Researcher: The target is an HPF/RaiA family ribosome-associated protein from Flavobacteriaceae.

Target sequence: MTVDINCAEASCNGNLYEYVIKQLLKLEARYNWLKGSKVLFKDLGEAEGKNKICEIELDIPGSGIYVSAKNSDFKLAAKEAIKILDTGLRKRKDTLYAWHSPGLPESFGGFFIENCQF

Starting nanobody sequence: QVQLVESGGGLVQAGGSLTLSCVASGRTSSLSTMGWFRQAPGKEREFVAAIALRRDVTNYADSVKGRFTISRDDAKNTVYLQMNSLKPEETAVYYCAASRAIAGGGGPSDWDYWGQGTQVTVSS

The predicted pose of the binder on its target:
Amino acid sequence: MTVDINCAEASCNGNLYEYVIKQLLKLEARYNWLKGSKVLFKDLGEAEGKNKICEIELDIPGSGIYVSAKNSDFKLAAKEAIKILDTGLRKRKDTLYAWHSPGLPESFGGFFIENCQF
Amino acid sequence: QVQLVESGGGLVQAGGSLTLSCVASGRTSSLSTMGWFRQAPGKEREFVAAIALRRDVTNYADSVKGRFTISRDDAKNTVYLQMNSLKPEETAVYYCAASRAIAGGGGPSDWDYWGQGTQVTVSS
């Protein structure tokens, strides 16, 4: 799986990069049909509160999966985003299984995030 | 954890217009998407429209494209559905829904949180 991490709007460190890559590779080991991922870190610039955003878009069979989590620091935002992705990937796995059943639409995905761009 | 409150439903004549609002409160920090479903009597809940909360991306059911517009106000945690050229067959309870991730084709099971619904009645 290709992993593209963009920190242009934020200060990212090597520990954050390693954490995200490690977690996404763990997801790929569990869901071997993952094609790629795009990760974007945004800083809303507020003085306090949950102002760090992690957005992740997965390239998978059907429409992509998009998540966006906001937290007080980037690692917490990434941890939450990846947790949501794991739940979503389990649902997609079940849908992909049903996709191959007779009488189901050939394209089960494609609902919302067909043109998701960072 | 997340509460959704719809408003703006009511009675309108065919060809008329109506705007629905949905206010999200609570732990909204992990929501990626909000949208609208509707359920006519004796029918299954069906998708109407959705909007990404941190991107400029929308999706509409084919039956409403060109007549309905979904939008958001980030400062108010509010999503709007502008419904124009309403038809009698669009009489239904309209539900606001929110999701952390759309992963299973966009059906109702992909949506984590639901409002109570608001009635829209379109008279001939």
């Amino acid at each position: 799986m290709t992993v593209d991490i963009n920190c242009a709007e934020a200060s990212c460190n090597g520990n954050l990069y390693e954490y995200v890559i490690k977690q996404l590779l763990k997801l790929e080991a569990r869901y071997n049909w993952l094609k790629g991922s795009k990760v974007l870190f945004k800083d809303l610039g507020e003085a306090e509160g949950k102002n760090k955003i992690c957005e992740i878009e997965l390239d998978i069979p059907g429409s992509g999966i998009y998540v966006s989590a906001k937290n007080s620091d980037f690692k917490l935002a990434a941890k939450e985003a990846i947790k949501i992705l794991d739940t979503g990937l389990r649902k997609r796995k079940d849908t992909l299984y049903a996709w191959h059943s007779p009488g189901l639409p050939e394209s089960f995905g494609g609902f919302f995030i067909e043109n998701c761009q960072f | 954890q997340v509460q959704l409150v719809e408003s703006g439903g009511g009675l309108v004549q065919a060809g008329g217009s109506l705007t629905l609002s949905c206010v999200a409160s609570g732990r909204t920090s992990s929501l990626s998407t909000m949208g609208w479903f509707r359920q006519a009597p004796g029918k299954e809940r069906e998708f109407v429209a959705a909007i990404a909360l941190r991107r400029d991306v929308t999706n509409y059911a084919d039956s409403v494209k060109g007549r309905f517009t979904i939008s958001r106000d980030d400062a108010k945690n509010t999503v709007y559905l502008q419904m124009n050229s309403l038809k009698p067959e669009e009489t239904a309870v309209y539900y606001c829904a929110a999701s952390r991730a759309i992963a299973g084709g966009g059906g109702p099971s992909d949506w984590d949180y639901w409002g109570q619904g608001t009635q829209v009645t379109v008279s001939s």

Modeller: All structures and binding effects here are computed predictions, not measurements.

Researcher: Numbering each chain sequentially, would the nanobody's V57F variant outcompete the starting design?

Modeller: Yes, plausibly by a wide margin. In CDR2, valine rests against target F112, while phenylalanine lies against I113. Binder I102 also picks up target Y66, though binder S32 loses V67. The larger ring may suit this hydrophobic loop. This becomes the running best.

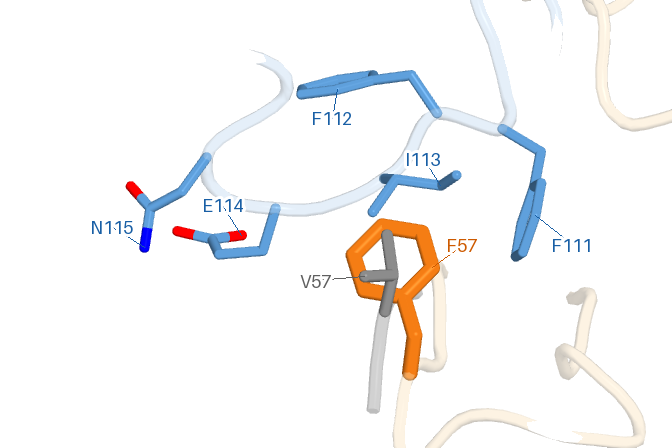
V57F near target F112 and I113, with the old side chain gray, the new one orange and target residues blue. The close-ups each come from a single predicted structure, whose polar contacts are dashed; the text follows the consensus of the predictions, so the two can differ.

Researcher: Is F57L an upgrade?

Modeller: No, a large predicted downgrade. The ring contacts target I113, and with leucine no reliable pose emerges. Leucine is also hydrophobic, so shape may matter in this version of the binder. F57 stays.

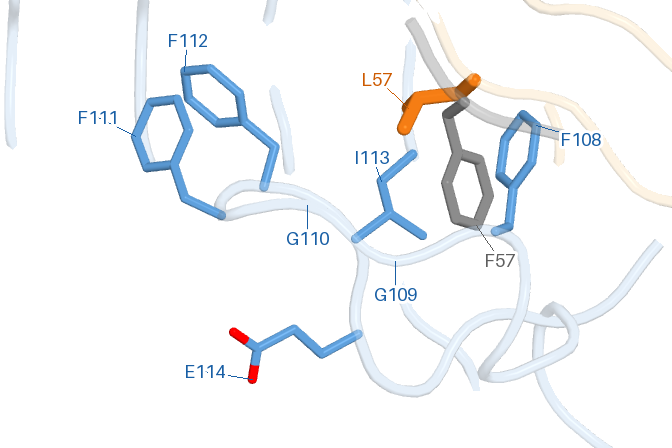
F57L beside target F111, F112 and I113.

Researcher: Is the interaction likely to be reinforced by S32T?

Modeller: No, likely badly undermined. This CDR1 serine sits against target Y66 and hydrogen-bonds to the backbone of S68. Threonine keeps the hydroxyl and adds a methyl, yet its complex is uncertain, which those contacts don't explain.

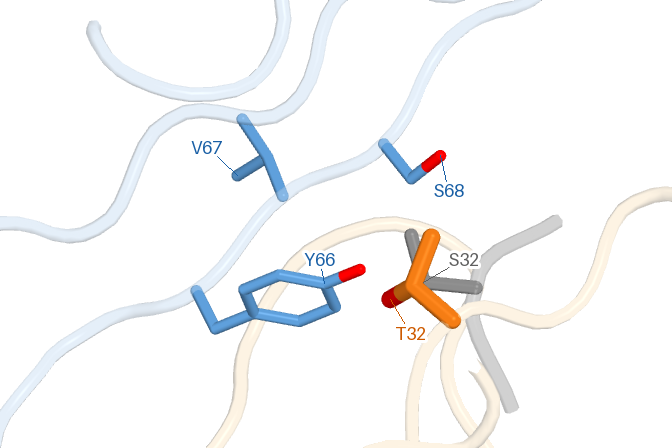
S32T beside target Y66, V67 and S68.

Researcher: How do S30T, R55Q and G105L together alter recognition of the target?

Modeller: Predicted recognition worsens sharply, with no dependable pose. In the running best, S30 hydrogen-bonds to target E80, R55 forms salt bridges with target E55 and E57, and G105 in CDR3 grazes target F111. Losing the positive charge could be costly, but blame can't be assigned among the three.

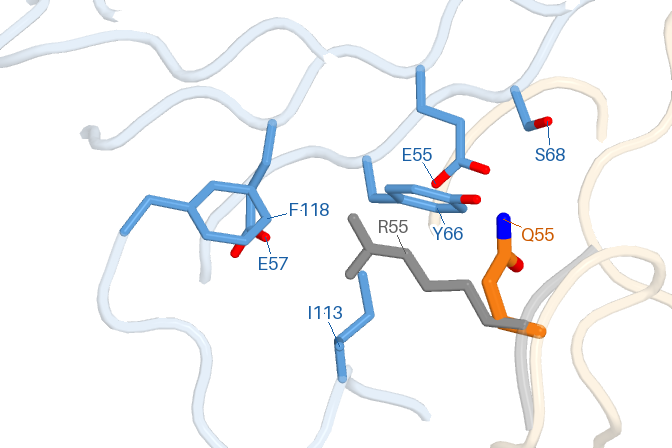
R55Q, laid onto the earlier design's pose, near target E55, E57 and Y66.

Researcher: Predict the consequence of S30N for target engagement.

Modeller: Probably much weaker engagement. This CDR1 serine hydrogen-bonds to E80 on a target helix. Asparagine can donate such a bond too, but it cannot be placed with confidence here, so the cause is unclear.

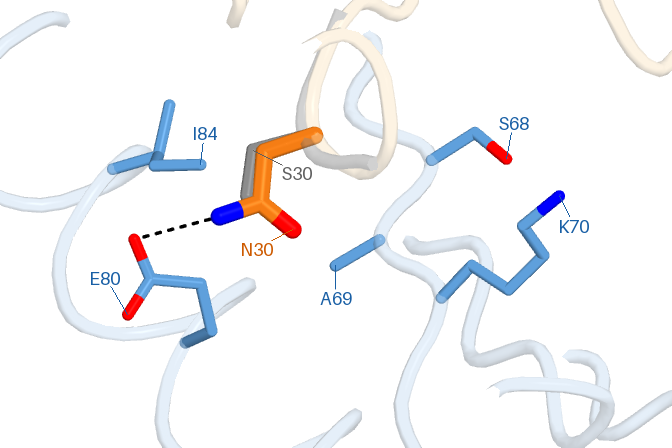
S30N near target K70, E80 and I84.

Researcher: Tell me plainly whether S32P helps or harms binding.

Modeller: It is predicted to harm it greatly, leaving no trustworthy pose. Proline has neither a hydroxyl nor a backbone NH, so it probably cannot replace serine's bond to the target's S68 backbone. V57F remains the only substitution kept.

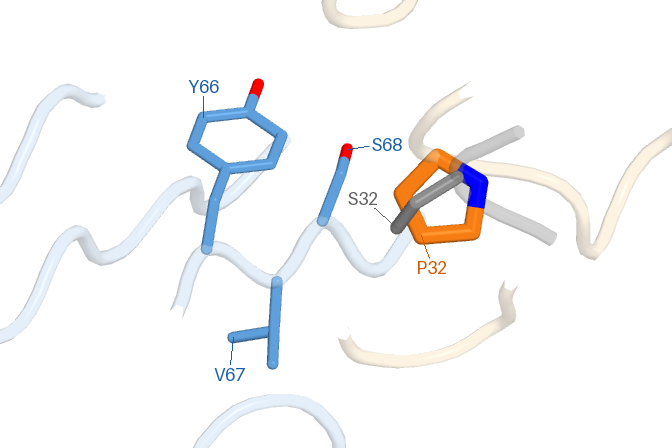
S32P beside target Y66, V67 and S68.

Researcher: Would a variant combining S30N, S32T and A101M outcompete the running best?

Modeller: Yes, plausibly it would. In CDR3, A101 only skims the target, whereas methionine settles against I65, I84 and G88, between a strand and a helix. N30 keeps the bond to target E80 and adds I84. T32 keeps Y66 and the S68 backbone bond and adds V67. Binder R55 also gains a hydrogen bond to Y66.

S30N and S32T each fared badly alone, so their effect seems to depend on their company. All three carry forward.

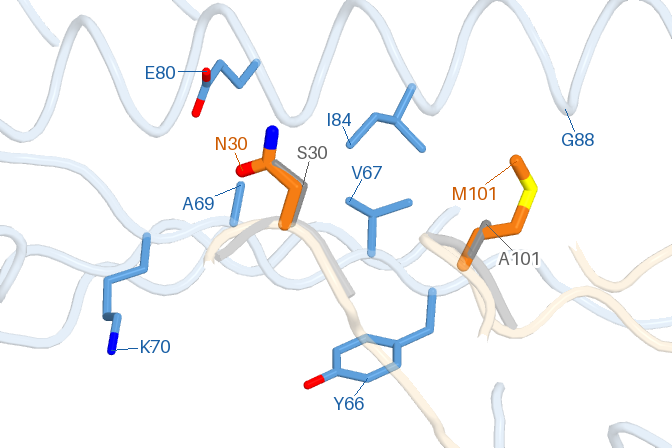
S30N and A101M near target V67, E80, I84 and G88.

Researcher: Is N30K an upgrade?

Modeller: No, a predicted downgrade. Lysine might seem a natural partner for target E80, but the pose shifts and it only brushes S68, E80 and I84. Asparagine's hydrogen bond and packing are lost, suggesting that the long side chain fits poorly.

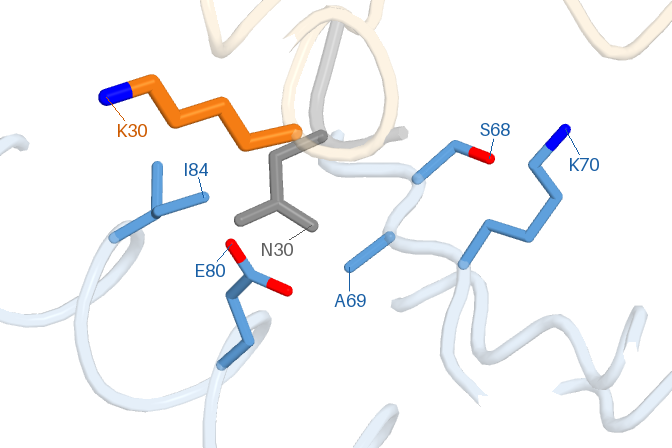
N30K near target S68, E80 and I84.

Researcher: Is the interaction likely to be reinforced by M101A?

Modeller: No, likely severely undermined. Alanine gives up the close packing on target I65, I84 and G88, the binder shifts, and N30 loses its bond to E80. This isolates methionine's contribution alongside N30 and T32: it appears to anchor the pose they rely on. M101 stays.

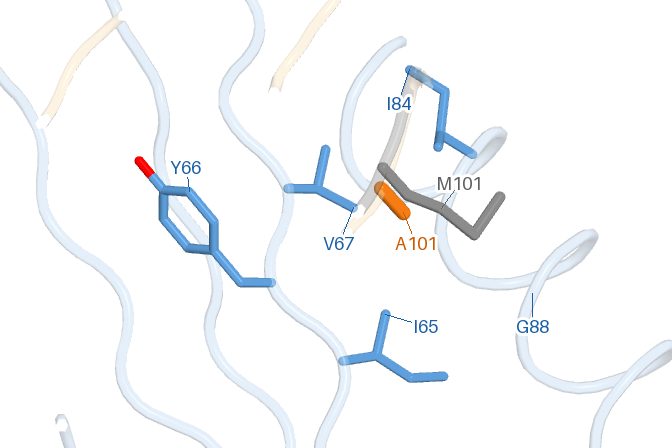
M101A near target I65, I84 and G88.

Researcher: How does R54N alter the way the binder recognises the target?

Modeller: Predicted recognition becomes far worse, with no convincing pose. This CDR2 arginine lies against target I53, S68 and K70, hydrogen-bonds to S68, and bonds to K42 through its own backbone. Asparagine removes a positive charge close to K70 but probably lacks the reach to keep the side-chain contacts.

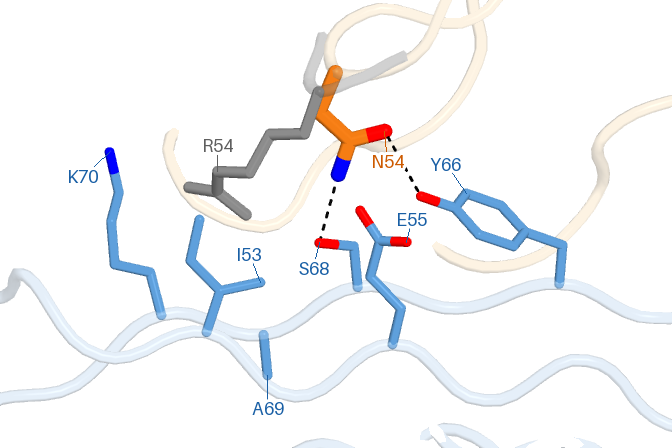
R54N near target I53, S68 and K70.

Researcher: Predict the consequence of R55L for target engagement.

Modeller: Probably far weaker engagement, and the pose is uncertain. In CDR2, R55 forms a salt bridge with target E55, and both rests on and hydrogen-bonds to Y66. Leucine can make neither polar interaction, and likely suits this acidic strand poorly.

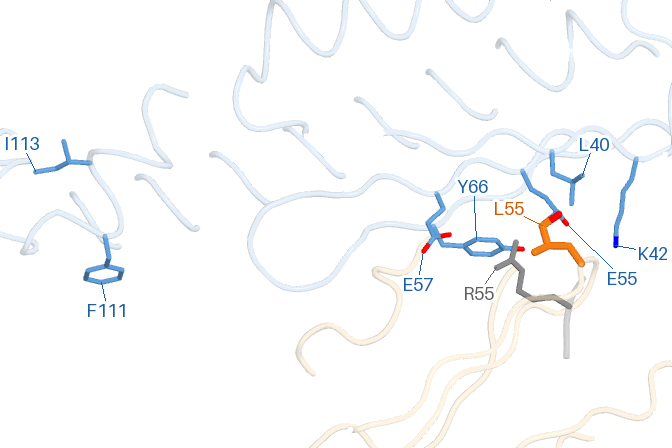
R55L near target E55, E57 and Y66.

Researcher: Does G104V help or harm binding?

Modeller: It harms predicted binding considerably. This CDR3 glycine lightly touches the target, including S63, G64 and R92, and valine yields no reliable placement. A branched side chain may restrict a backbone that needs glycine's freedom.

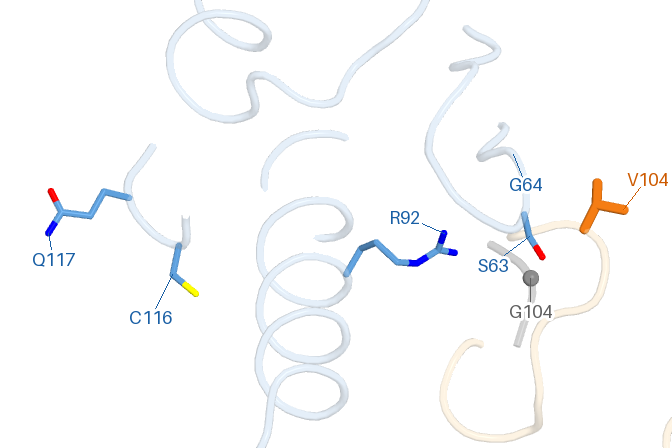
G104V near target S63, G64 and R92.

Researcher: Would the N59L variant outcompete the running best?

Modeller: No, plausibly it would lose. Both side chains at this CDR2 position lie against target F118. A hydrophobic partner sounds suitable for that ring, and the contacts don't explain the decline. N59 stays.

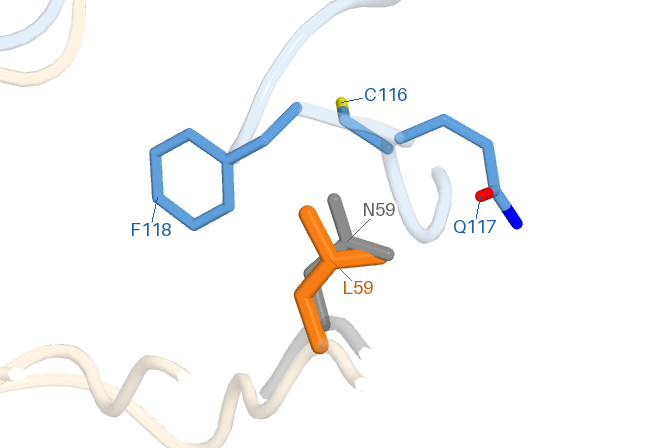
N59L near target C116, Q117 and F118.

Researcher: Is F57L an upgrade now that N30, T32 and M101 are present?

Modeller: Yes, a predicted upgrade. Phenylalanine here rests on target F118, while leucine only grazes I113. Binder A103 gains a backbone hydrogen bond to target R92, and R54 loses its bond to the S68 backbone. The same substitution fared very badly earlier, so perhaps the ring is dispensable once M101 anchors the binder. This becomes the running best.

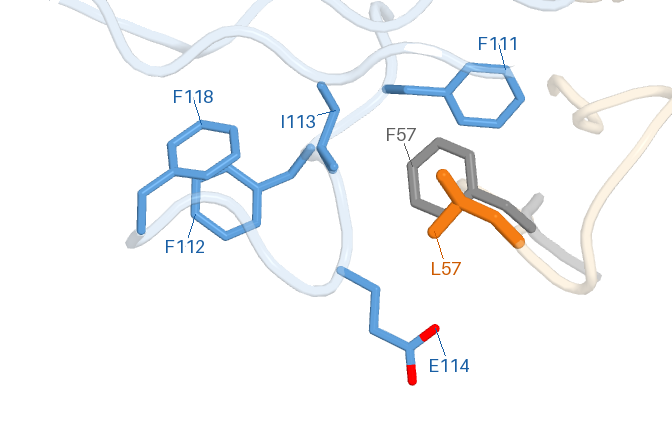
F57L near target F112, I113 and F118.

Researcher: Is the interaction likely to be reinforced by G104F?

Modeller: No, likely undermined. Glycine just brushes target S63 and G64. Phenylalanine packs against G64, F111, F112 and C116, its backbone bonds to S63, G64 and R92, and binder R54 regains its S68 backbone bond. However, M101 loses target I84 and A103 loses its R92 bond. The new contacts may come at the expense of more valuable ones.

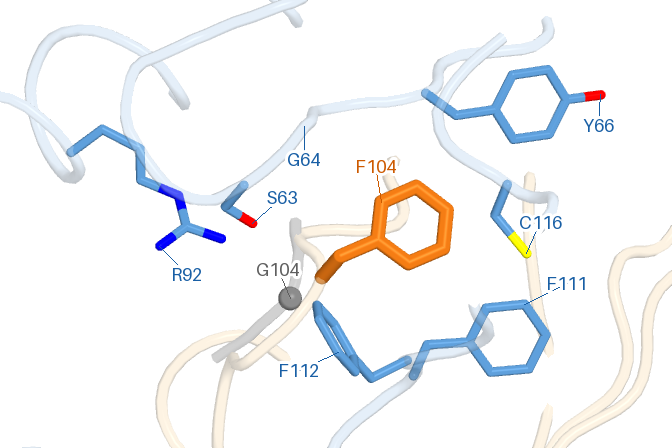
G104F near target S63, G64, R92, F111 and F112.

Researcher: Which design is best overall?

Modeller: The one carrying S30N, S32T, V57L and A101M relative to the start. It is predicted to bind far better, with a confidently modelled interface.

Final nanobody sequence: QVQLVESGGGLVQAGGSLTLSCVASGRTSNLTTMGWFRQAPGKEREFVAAIALRRDLTNYADSVKGRFTISRDDAKNTVYLQMNSLKPEETAVYYCAASRMIAGGGGPSDWDYWGQGTQVTVSS

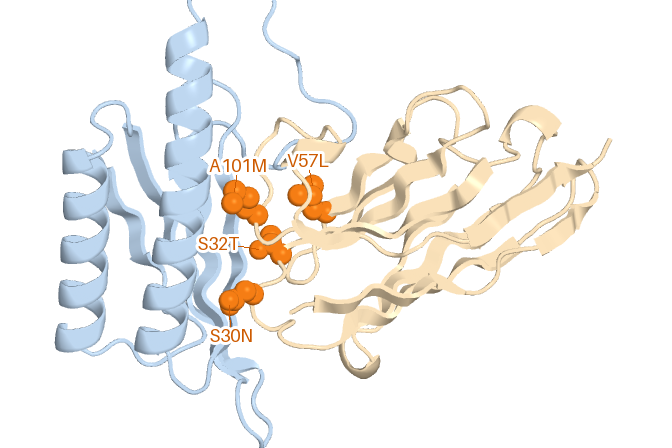
The final complex, with the target pale blue, the binder pale orange and side chains that differ from the start as orange spheres.

Researcher: What does this target want from a binder?

Modeller: The predictions favor a long hydrophobic side chain at binder position 101, against target I65, I84 and G88. With that methionine present, they favor compact polar residues in CDR1: N30 bonding to target E80, and T32 to the S68 backbone. In CDR2 they favor two arginines, R54 along target I53 and S68, and R55 paired with E55 and E57. Backbone bonds from binder S29, I102 and A103 to target K70, Y66 and R92 round out the modelled interface.

Position 57 does well with a hydrophobic residue whose best size depends on the rest of the binder. The predictions argue against lysine at 30, proline at 32, leucine at 59, short or uncharged replacements for the arginines, and bulk in place of G104, even when it adds contacts.